# A Helical Minibinder at the Surface of Ribosomal Protein uS4

A phenylalanine flanked by arginines marks the binding site on small ribosomal subunit protein uS4 from *Aeropyrum pernix*, setting a hydrophobic ring amid positive charge. An 84-residue minibinder meets this surface with two helices. All structures and binding effects described here are computed, and would need confirming by experiment.

Target sequence: MGDPRKPRKKWEGPKHPWIKERLERERELMGRYGLRNKKELWKAETLARRFRHRARSLLGLPPEVRREASRVLVESLYRMGLIDNPNVDIDEVLGINAEKVLERRLQTIVYKKGLAKTIYQARQLVVHGHIAIAGRRVTSPGYLVSREEEKLIDYAPGSPFKERAEEAAQA

Starting binder sequence: GERLARIARFLEMAAERYVDLLIEEVEGGDEDEEEVEELDRRFDLMIEIAARLEEAPPGEPPATERRLAEQADRLYREERARRQ

Modelled complex:
Amino acid sequence: MGDPRKPRKKWEGPKHPWIKERLERERELMGRYGLRNKKELWKAETLARRFRHRARSLLGLPPEVRREASRVLVESLYRMGLIDNPNVDIDEVLGINAEKVLERRLQTIVYKKGLAKTIYQARQLVVHGHIAIAGRRVTSPGYLVSREEEKLIDYAPGSPFKERAEEAAQA
Amino acid sequence: GERLARIARFLEMAAERYVDLLIEEVEGGDEDEEEVEELDRRFDLMIEIAARLEEAPPGEPPATERRLAEQADRLYREERARRQ
Repeated sequence: MGDPRKPRKKWEGPKHPWIKERLERERELMGRYGLRNKKELWKAETLARRFRHRARSLLGLPPEVRREASRVLVESLYRMGLIDNPNVDIDEVLGINAEKVLERRLQTIVYKKGLAKTIYQARQLVVHGHIAIAGRRVTSPGYLVSREEEKLIDYAPGSPFKERAEEAAQA
Repeated sequence: GERLARIARFLEMAAERYVDLLIEEVEGGDEDEEEVEELDRRFDLMIEIAARLEEAPPGEPPATERRLAEQADRLYREERARRQ
């Protein structure tokens, strides 16, 4: 007997996994962001879906509660870099997609800041401990970086890549 | 007014913790659907309490509002503590 439960896995696959356009889109995103597996993509899709769902649920609330809950949600998403303006209407949260979440991955930001030449090298630098946030090493490529943390990303102390970057800047 | 300020403060506590906890659960890599659904249910409870506070008759004792807010915050913290 036991009781029937919702699935324990957090990640839902696509309802129509054979749809060609969806499969091609997934492959393109995985290549663009250097993802190792579909689970990493589906994590980003899950976050985007949950944030959109939460935004929709706020639209039905009494005006004062809606306004204040919307303000706090938008501010939190802005701090995480998932929206670009802290004063937007809750409707902007409805535009959050997996790409917005993937842009906040430490791997992605390391690549875009120029600390790595490719998105794949960025993943390797992170996994092998060559990247730090505020001097503290972070080894998860999927760590979601806040706006404040983004300014504090650099090579880890003692990394050979830090030494090489300093020598190149001197040249 | 003062009632709106209390509602805003309560919602700030609830919404801030919701986003942080959801990100942690997803980033942890072994969250399941049930855990994410429970976070959503707890957030929904907090929103319902805030709506009740907004619609309370004039003269509703502030202790009632404070008690409800503390109850919701306690449930939220208990869920987070189970993750550690």

Initially, binder helix 1 runs from target Glu64 past Val72 and Phe51 to Lys43, while helix 2 faces target Arg50, Arg54 and Leu61. Each round makes one or more replacements in the template, meaning the best binder so far.

## The target's Arg54 face and Lys43 edge

In round 1, variant Phe43Ile is predicted to be a poorer binder than the template. The original ring, on helix 2, rests against target Arg54, whereas the variant cannot be placed reliably on the target. Isoleucine keeps the hydrophobicity but lacks the flat aromatic face that probably suits an arginine neighbor. The template keeps Phe43.

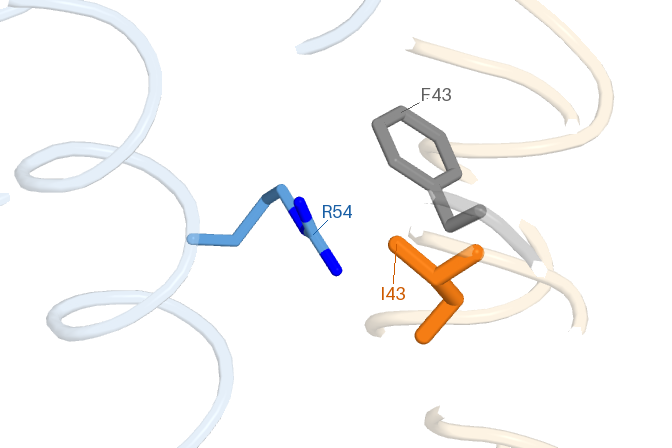
Phe43Ile is laid onto the earlier pose beside target Arg54, with the old side chain gray, the new one orange and the target blue. Here and below, any dashes link polar atoms that lie close in one sampled model; the description keeps to bonds found in a majority of the models.

Round 2 combines Val26Leu, Glu31Met and Glu33Gln, and the computed consequence is weakened binding. In the template, Val26 near the end of helix 1 touches target Lys43 and Leu47. On helix 2, binder Glu31 has no steady partner, and Glu33 forms a salt bridge with target Arg50. Removing that charge may contribute, but the variant has no dependable structure to confirm it.

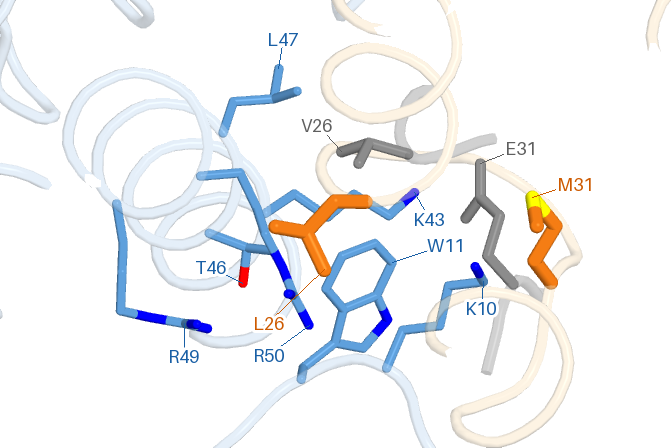
Val26Leu and Glu31Met are laid onto the earlier pose near target Lys43, Leu47 and Arg50.

After Glu25Trp, Asp44Trp and Glu55Phe in round 3, the binder is expected to hold the target more loosely than the template does. Binder Glu25 makes no lasting contact and loop residue Glu55 only grazes target Pro62, but binder Asp44 pairs with target Arg54. Tryptophan cannot supply that salt bridge, a plausible cost, although the variant's placement is uncertain.

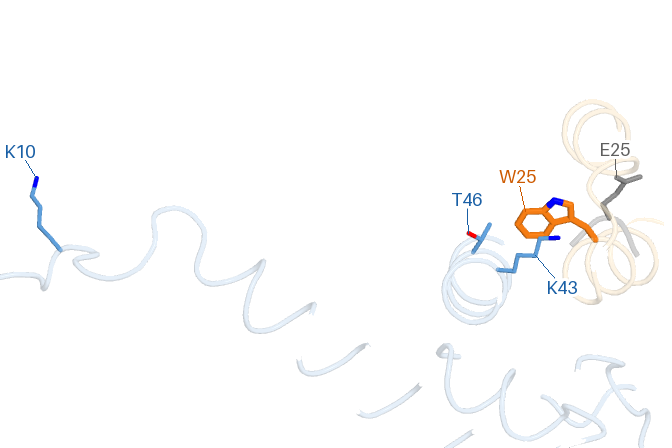
Glu25Trp is shown with target Lys10, Lys43 and Thr46.

Round 4 pairs Ala15Trp with Phe43Asp, which seems to hurt binding in the model. Binder Ala15, midway along helix 1, lies against target Val72, where tryptophan may be too large. Aspartate at binder position 43 could in principle attract target Arg54, but it removes the ring, as in round 1. No convincing complex emerges.

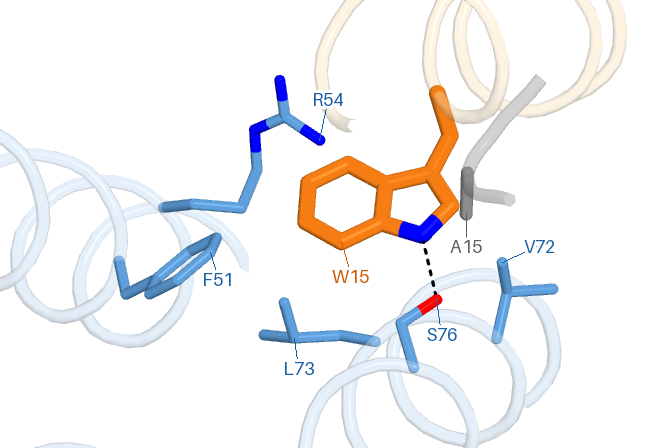
Ala15Trp is shown among target Phe51, Arg54, Val72, Leu73 and Ser76.

In round 5, the variant carrying Val26Tyr, Asp32Ser and Val36Leu behaves as a compromised binder in the prediction. Template Val26 meets target Lys43 and Leu47, template Val36 leans on target Arg50, and template Asp32 has no stable contact. With the new arrangement unresolved, the loss cannot be assigned to any one replacement. The starting design remains the template.

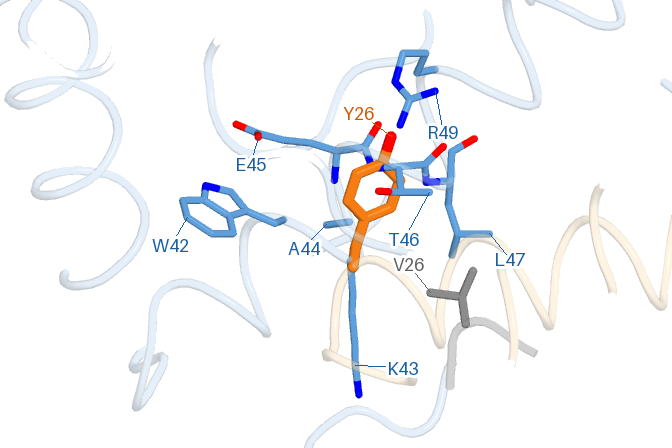
Val26Tyr is laid onto the earlier pose near target Lys43, Ala44 and Leu47.

## The target loop around Leu144

Round 6 introduces Glu27Phe, Asp32Gln and Glu37Ser, and the predicted consequence is greatly strengthened binding. At the tip of helix 1, Glu27 only brushes the target, while phenylalanine settles against target Lys43, Gly142 and Leu144. Binder position 32 stays out of contact, and Ser37 gives up a salt bridge to target Arg50.

The whole binder also shifts: its Leu4 and Ala8 reach target Val65, and its Gly29 loses a backbone hydrogen bond to target Lys39. The added nonpolar contact or the new seating may explain the gain, but no replacement is tested alone. All three enter the template.

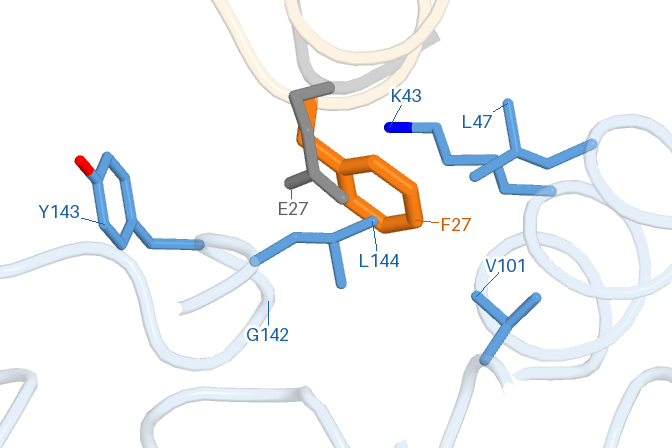
Glu27Phe is shown with target Lys43, Gly142, Tyr143 and Leu144.

After Ala8Trp, Phe27Arg and Phe43Arg in round 7, the modelled hold on the target is far looser than the new template's. Binder Ala8 sits against target Val65, Phe27 against the target loop, and Phe43 against target Arg54 and Leu58. The variant finds no reliable position. Its arginines may be repelled by target Lys43 and Arg54, and its tryptophan may crowd the start of helix 1.

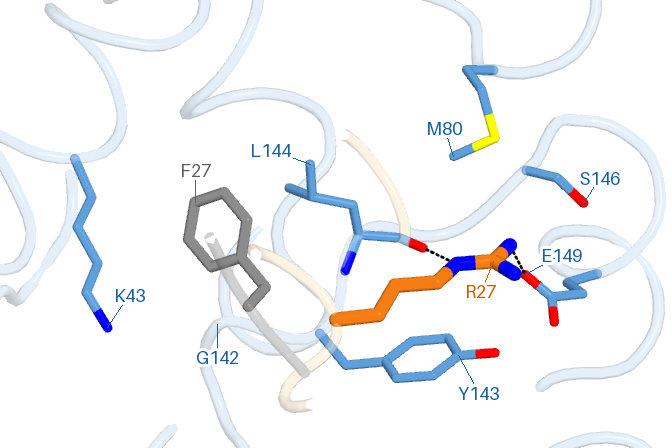
Phe27Arg is shown with target Lys43, Met80, Tyr143 and Leu144.

## The center around target Phe51

Round 8 tests Tyr18Gln alone, and it appears to hurt predicted binding. The tyrosine on helix 1 lies against target Phe51 and Arg54, and glutamine exchanges this for a hydrogen bond to Arg54. Binder Leu11 gains contact with target Leu61 and Val65, but binder Ala15 leaves target Val72 and binder Asp44 loses its salt bridge. A hydrogen bond seems a poor substitute for a broad ring here, and Tyr18 stays.

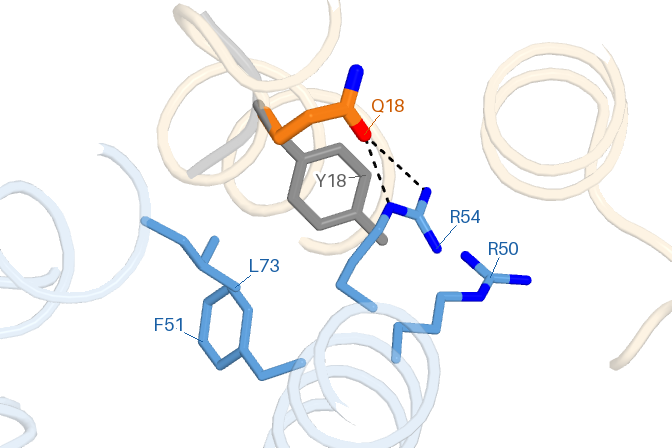
Tyr18Gln is shown with target Arg50, Phe51, Arg54 and Leu73.

In round 9, the variant with Val19Trp, Asp40Glu and Glu54Phe is computed to be a severely compromised binder. Template Val19 nestles among target Phe51, Ser76 and Leu77. On helix 2, Asp40 bridges target Arg50 and Arg54, and Glu54 touches target Pro62. Tryptophan could overfill the valine's niche, and the longer acid could misalign the salt bridges, but there is no trustworthy complex in which to check.

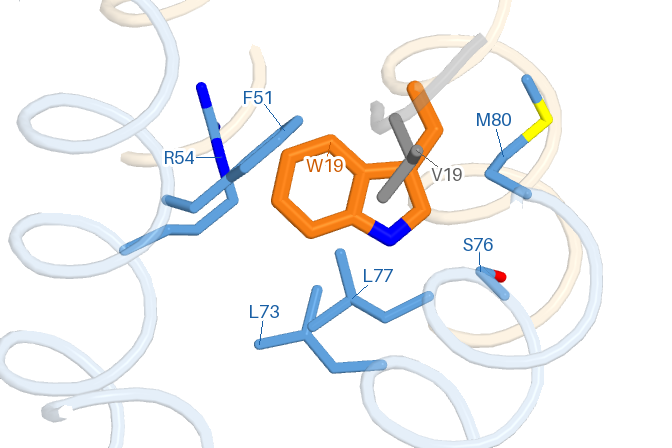
Val19Trp is shown among target Phe51, Ser76, Leu77 and Met80.

Round 10 makes Ala15Gly and Glu16Asp, with much weaker binding as the expected consequence. Binder Ala15 contacts target Ala69 and Val72, and binder Glu16 also meets that valine. Both shorter residues merely skim the surface, although binder Leu11 picks up target Ala69. Glycine and aspartate are also poorer helix formers, so a less stable helix 1 may compound the lost packing.

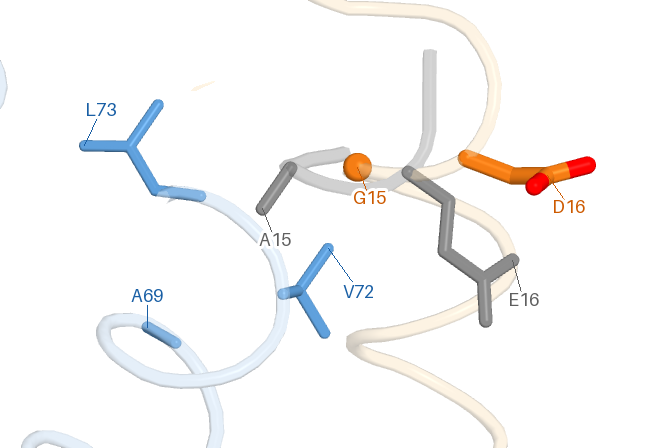
Ala15Gly and Glu16Asp are shown with target Ala69, Val72 and Leu73.

After Asp44Gln and Ile47Trp in round 11, the binder is predicted to grip far more loosely than the template. Binder Ile47 rests on target Ser57 and Leu61, and tryptophan keeps the leucine contact while hydrogen bonding to the serine's backbone. One turn away on helix 2, neutral Gln44 loses the salt bridge to target Arg54. That is the clearest loss, though the bulky ring may also carry a cost.

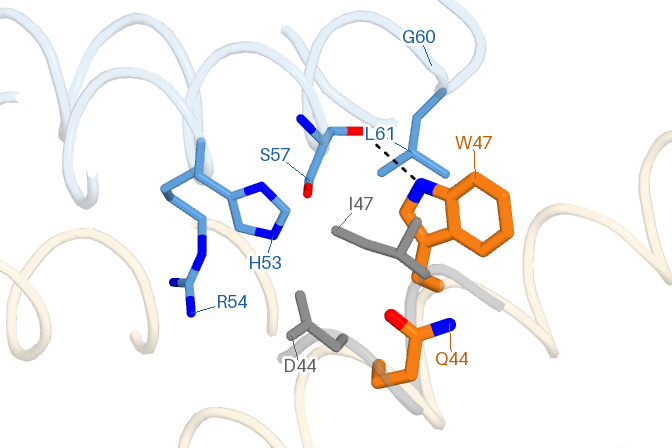
Asp44Gln and Ile47Trp are shown with target Arg54, Ser57 and Leu61.

Round 12 joins Tyr18Arg to Glu54Ile, which seems to hurt modelled binding badly. The first replacement removes the ring beside target Phe51 and Arg54 and brings positive charge to an already positive patch. The second alters the binder's contact with target Pro62. The variant's placement is unclear, but loss of the ring would fit round 8. The template is still that of round 6.

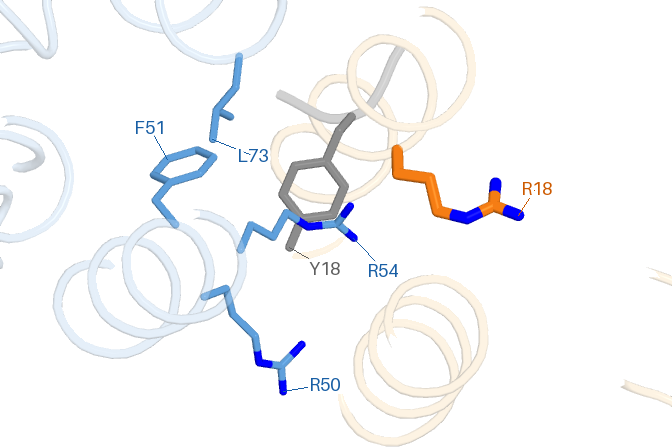
Tyr18Arg is shown with target Arg50, Phe51, Arg54 and Leu73.

## The tip and middle of binder helix 1

In round 13, variant Val26Tyr is predicted to be an improved binder. Valine in this template touches only target Lys43. Tyrosine keeps that contact, adds a backbone hydrogen bond to it and reaches target Leu47 and Leu144, probably covering more hydrophobic surface. Elsewhere, binder Tyr18 gains a hydrogen bond to the backbone of target Arg50, while binder Leu4 leaves target Val65.

Tyr26 joins the template. The same replacement belongs to a weaker variant in round 5, which suggests that its companions there, or the earlier seating, mask its value.

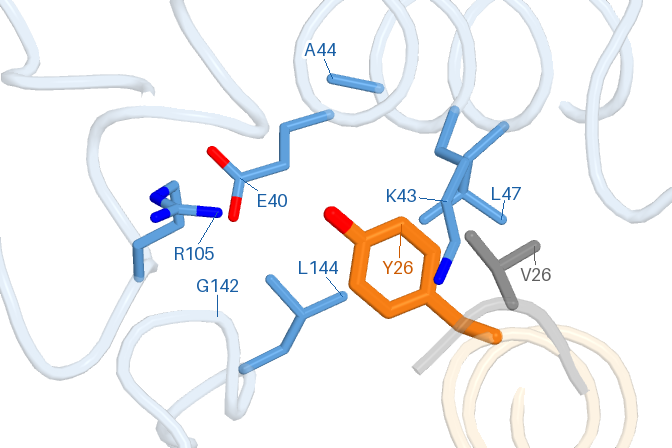
Val26Tyr is shown with target Lys43, Leu47, Arg105 and Leu144.

Round 14 brings Ala15Tyr, Asp30Glu and Glu33Asn, and the computed result is sharply weakened binding. Binder positions 30 and 33 have no steady contact before or after. Tyr15 keeps alanine's target partners, Ala69 and Val72, and extends to target Arg54, Leu58 and Leu73. However, binder Tyr18 loses target Phe51 and its hydrogen bond, and binder Phe43 loses target Leu58. The new ring apparently makes its contacts at its neighbors' expense.

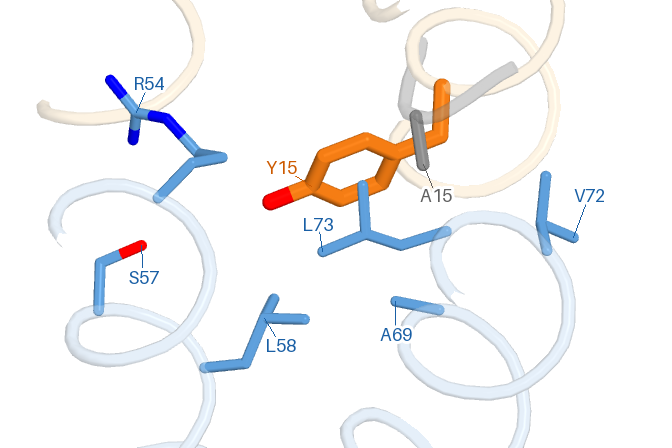
Ala15Tyr is shown among target Arg54, Leu58, Ala69, Val72 and Leu73.

After Glu12Gly, Val19Gln and Glu54Ile in round 15, the binder is expected to hold on much more loosely than the template. Binder Glu12 sits near the like-charged target Glu68 but forms a salt bridge with target Arg71, which glycine cannot do. Glutamine brings a polar amide to the largely hydrophobic niche by target Phe51 and Leu77, and isoleucine again changes the neighbor of target Pro62. Any of these could matter, and the bound arrangement remains undetermined.

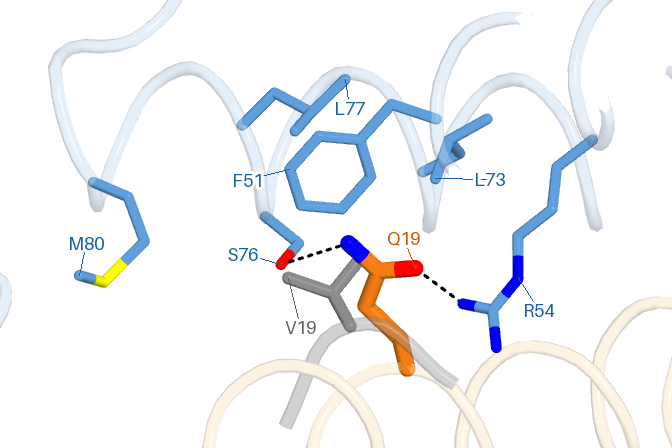
Val19Gln is shown among target Phe51, Leu73, Ser76 and Leu77.

Round 16 combines Ala15Phe and Ile23Lys, which appears to harm predicted binding severely. Binder position 15 trades target Ala69 and Val72 for target Phe51, Arg54, Leu73, Ser76 and Leu77. Binder position 23 moves from target Met80 to Leu144, and binder Ala8 loses target Val65. The ring may push helix 1 out of place, while lysine puts charge beside nonpolar side chains. Neither is kept.

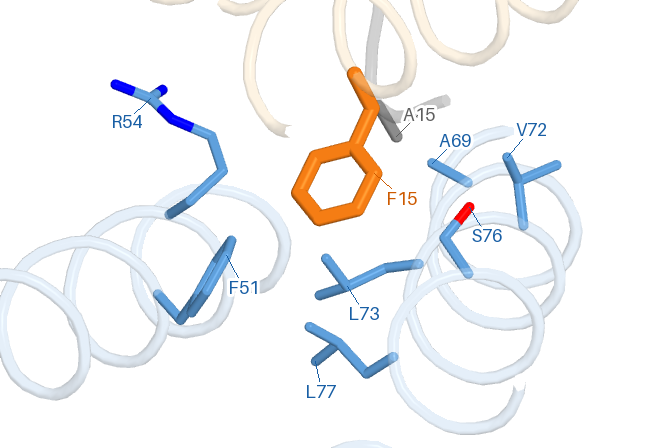
Ala15Phe is shown among target Phe51, Arg54, Leu73 and Leu77.

In round 17, the variant with Phe27Glu and Ala50Gln behaves as an improved binder in the model. Binder Phe27 lies along target Gly142, Tyr143 and Leu144, whereas glutamate keeps the tyrosine contact and hydrogen bonds to the leucine's backbone. On helix 2, Gln50 rests against target Leu61, which alanine scarcely reaches. Binder Tyr26 gains target Val101, and binder Asp40 loses its bridge to target Arg50.

Either replacement could account for the gain, and both are kept. Position 27 thus returns to its starting residue, so the phenylalanine from round 6 is not essential.

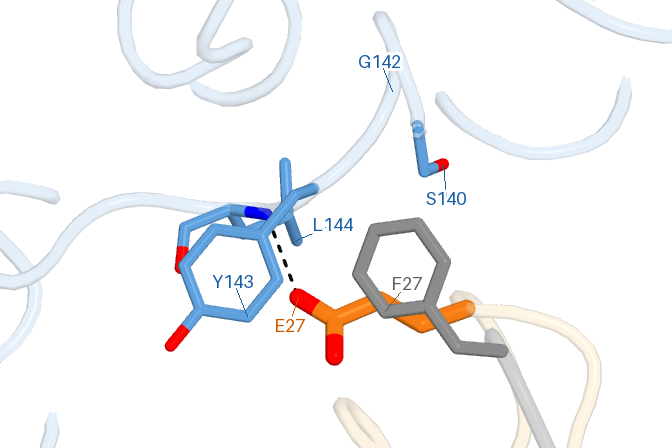
Phe27Glu is shown with target Ser140, Gly142, Tyr143 and Leu144.

## The whole interface

The round 17 design is the best overall and is predicted to bind far better than the start, with a confidently modelled interface. Its net replacements are Val26Tyr, Asp32Gln, Glu37Ser and Ala50Gln.

Final binder sequence: GERLARIARFLEMAAERYVDLLIEEYEGGDEQEEEVSELDRRFDLMIEIQARLEEAPPGEPPATERRLAEQADRLYREERARRQ

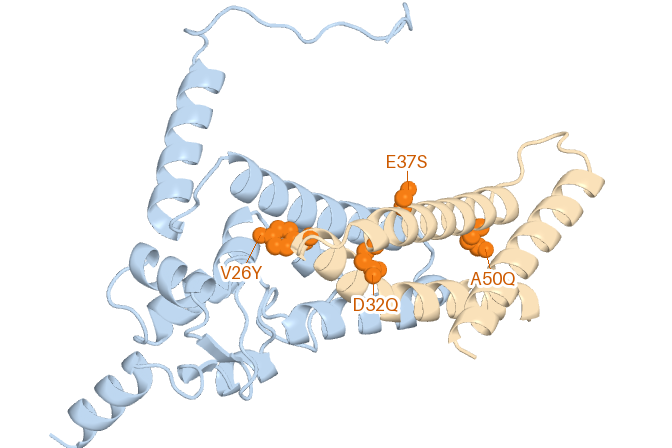
The final complex shows the target in pale blue and the binder in pale orange, with side chains that differ from the start as orange spheres.

On binder helix 1, the predictions favor a small alanine at 15 against target Ala69 and Val72, an aromatic Tyr18 beside target Phe51 and Arg54, and aliphatic residues at 19, 22 and 23 over target Leu47, Phe51, Leu77 and Met80. At the tip, they favor Tyr26 spanning target Leu47 and Leu144, with binder Glu27 able to bond to the loop backbone.

On helix 2, they favor surrounding target Arg54 with the binder's Phe43 ring and its acids Asp40 and Asp44, while binder Ile47 and Gln50 cover target Leu61. The evidence is most direct for positions 18, 26 and 43, each tested alone. The other preferences rest on combined replacements or on modelled contacts.

The predictions disfavor designs that put glycine or a large ring at binder position 15, a bulky or polar residue at 19, or positive charge at 18, 23, 27 or 43, as well as those that give up the acid at 44 or the rings at 18 and 43.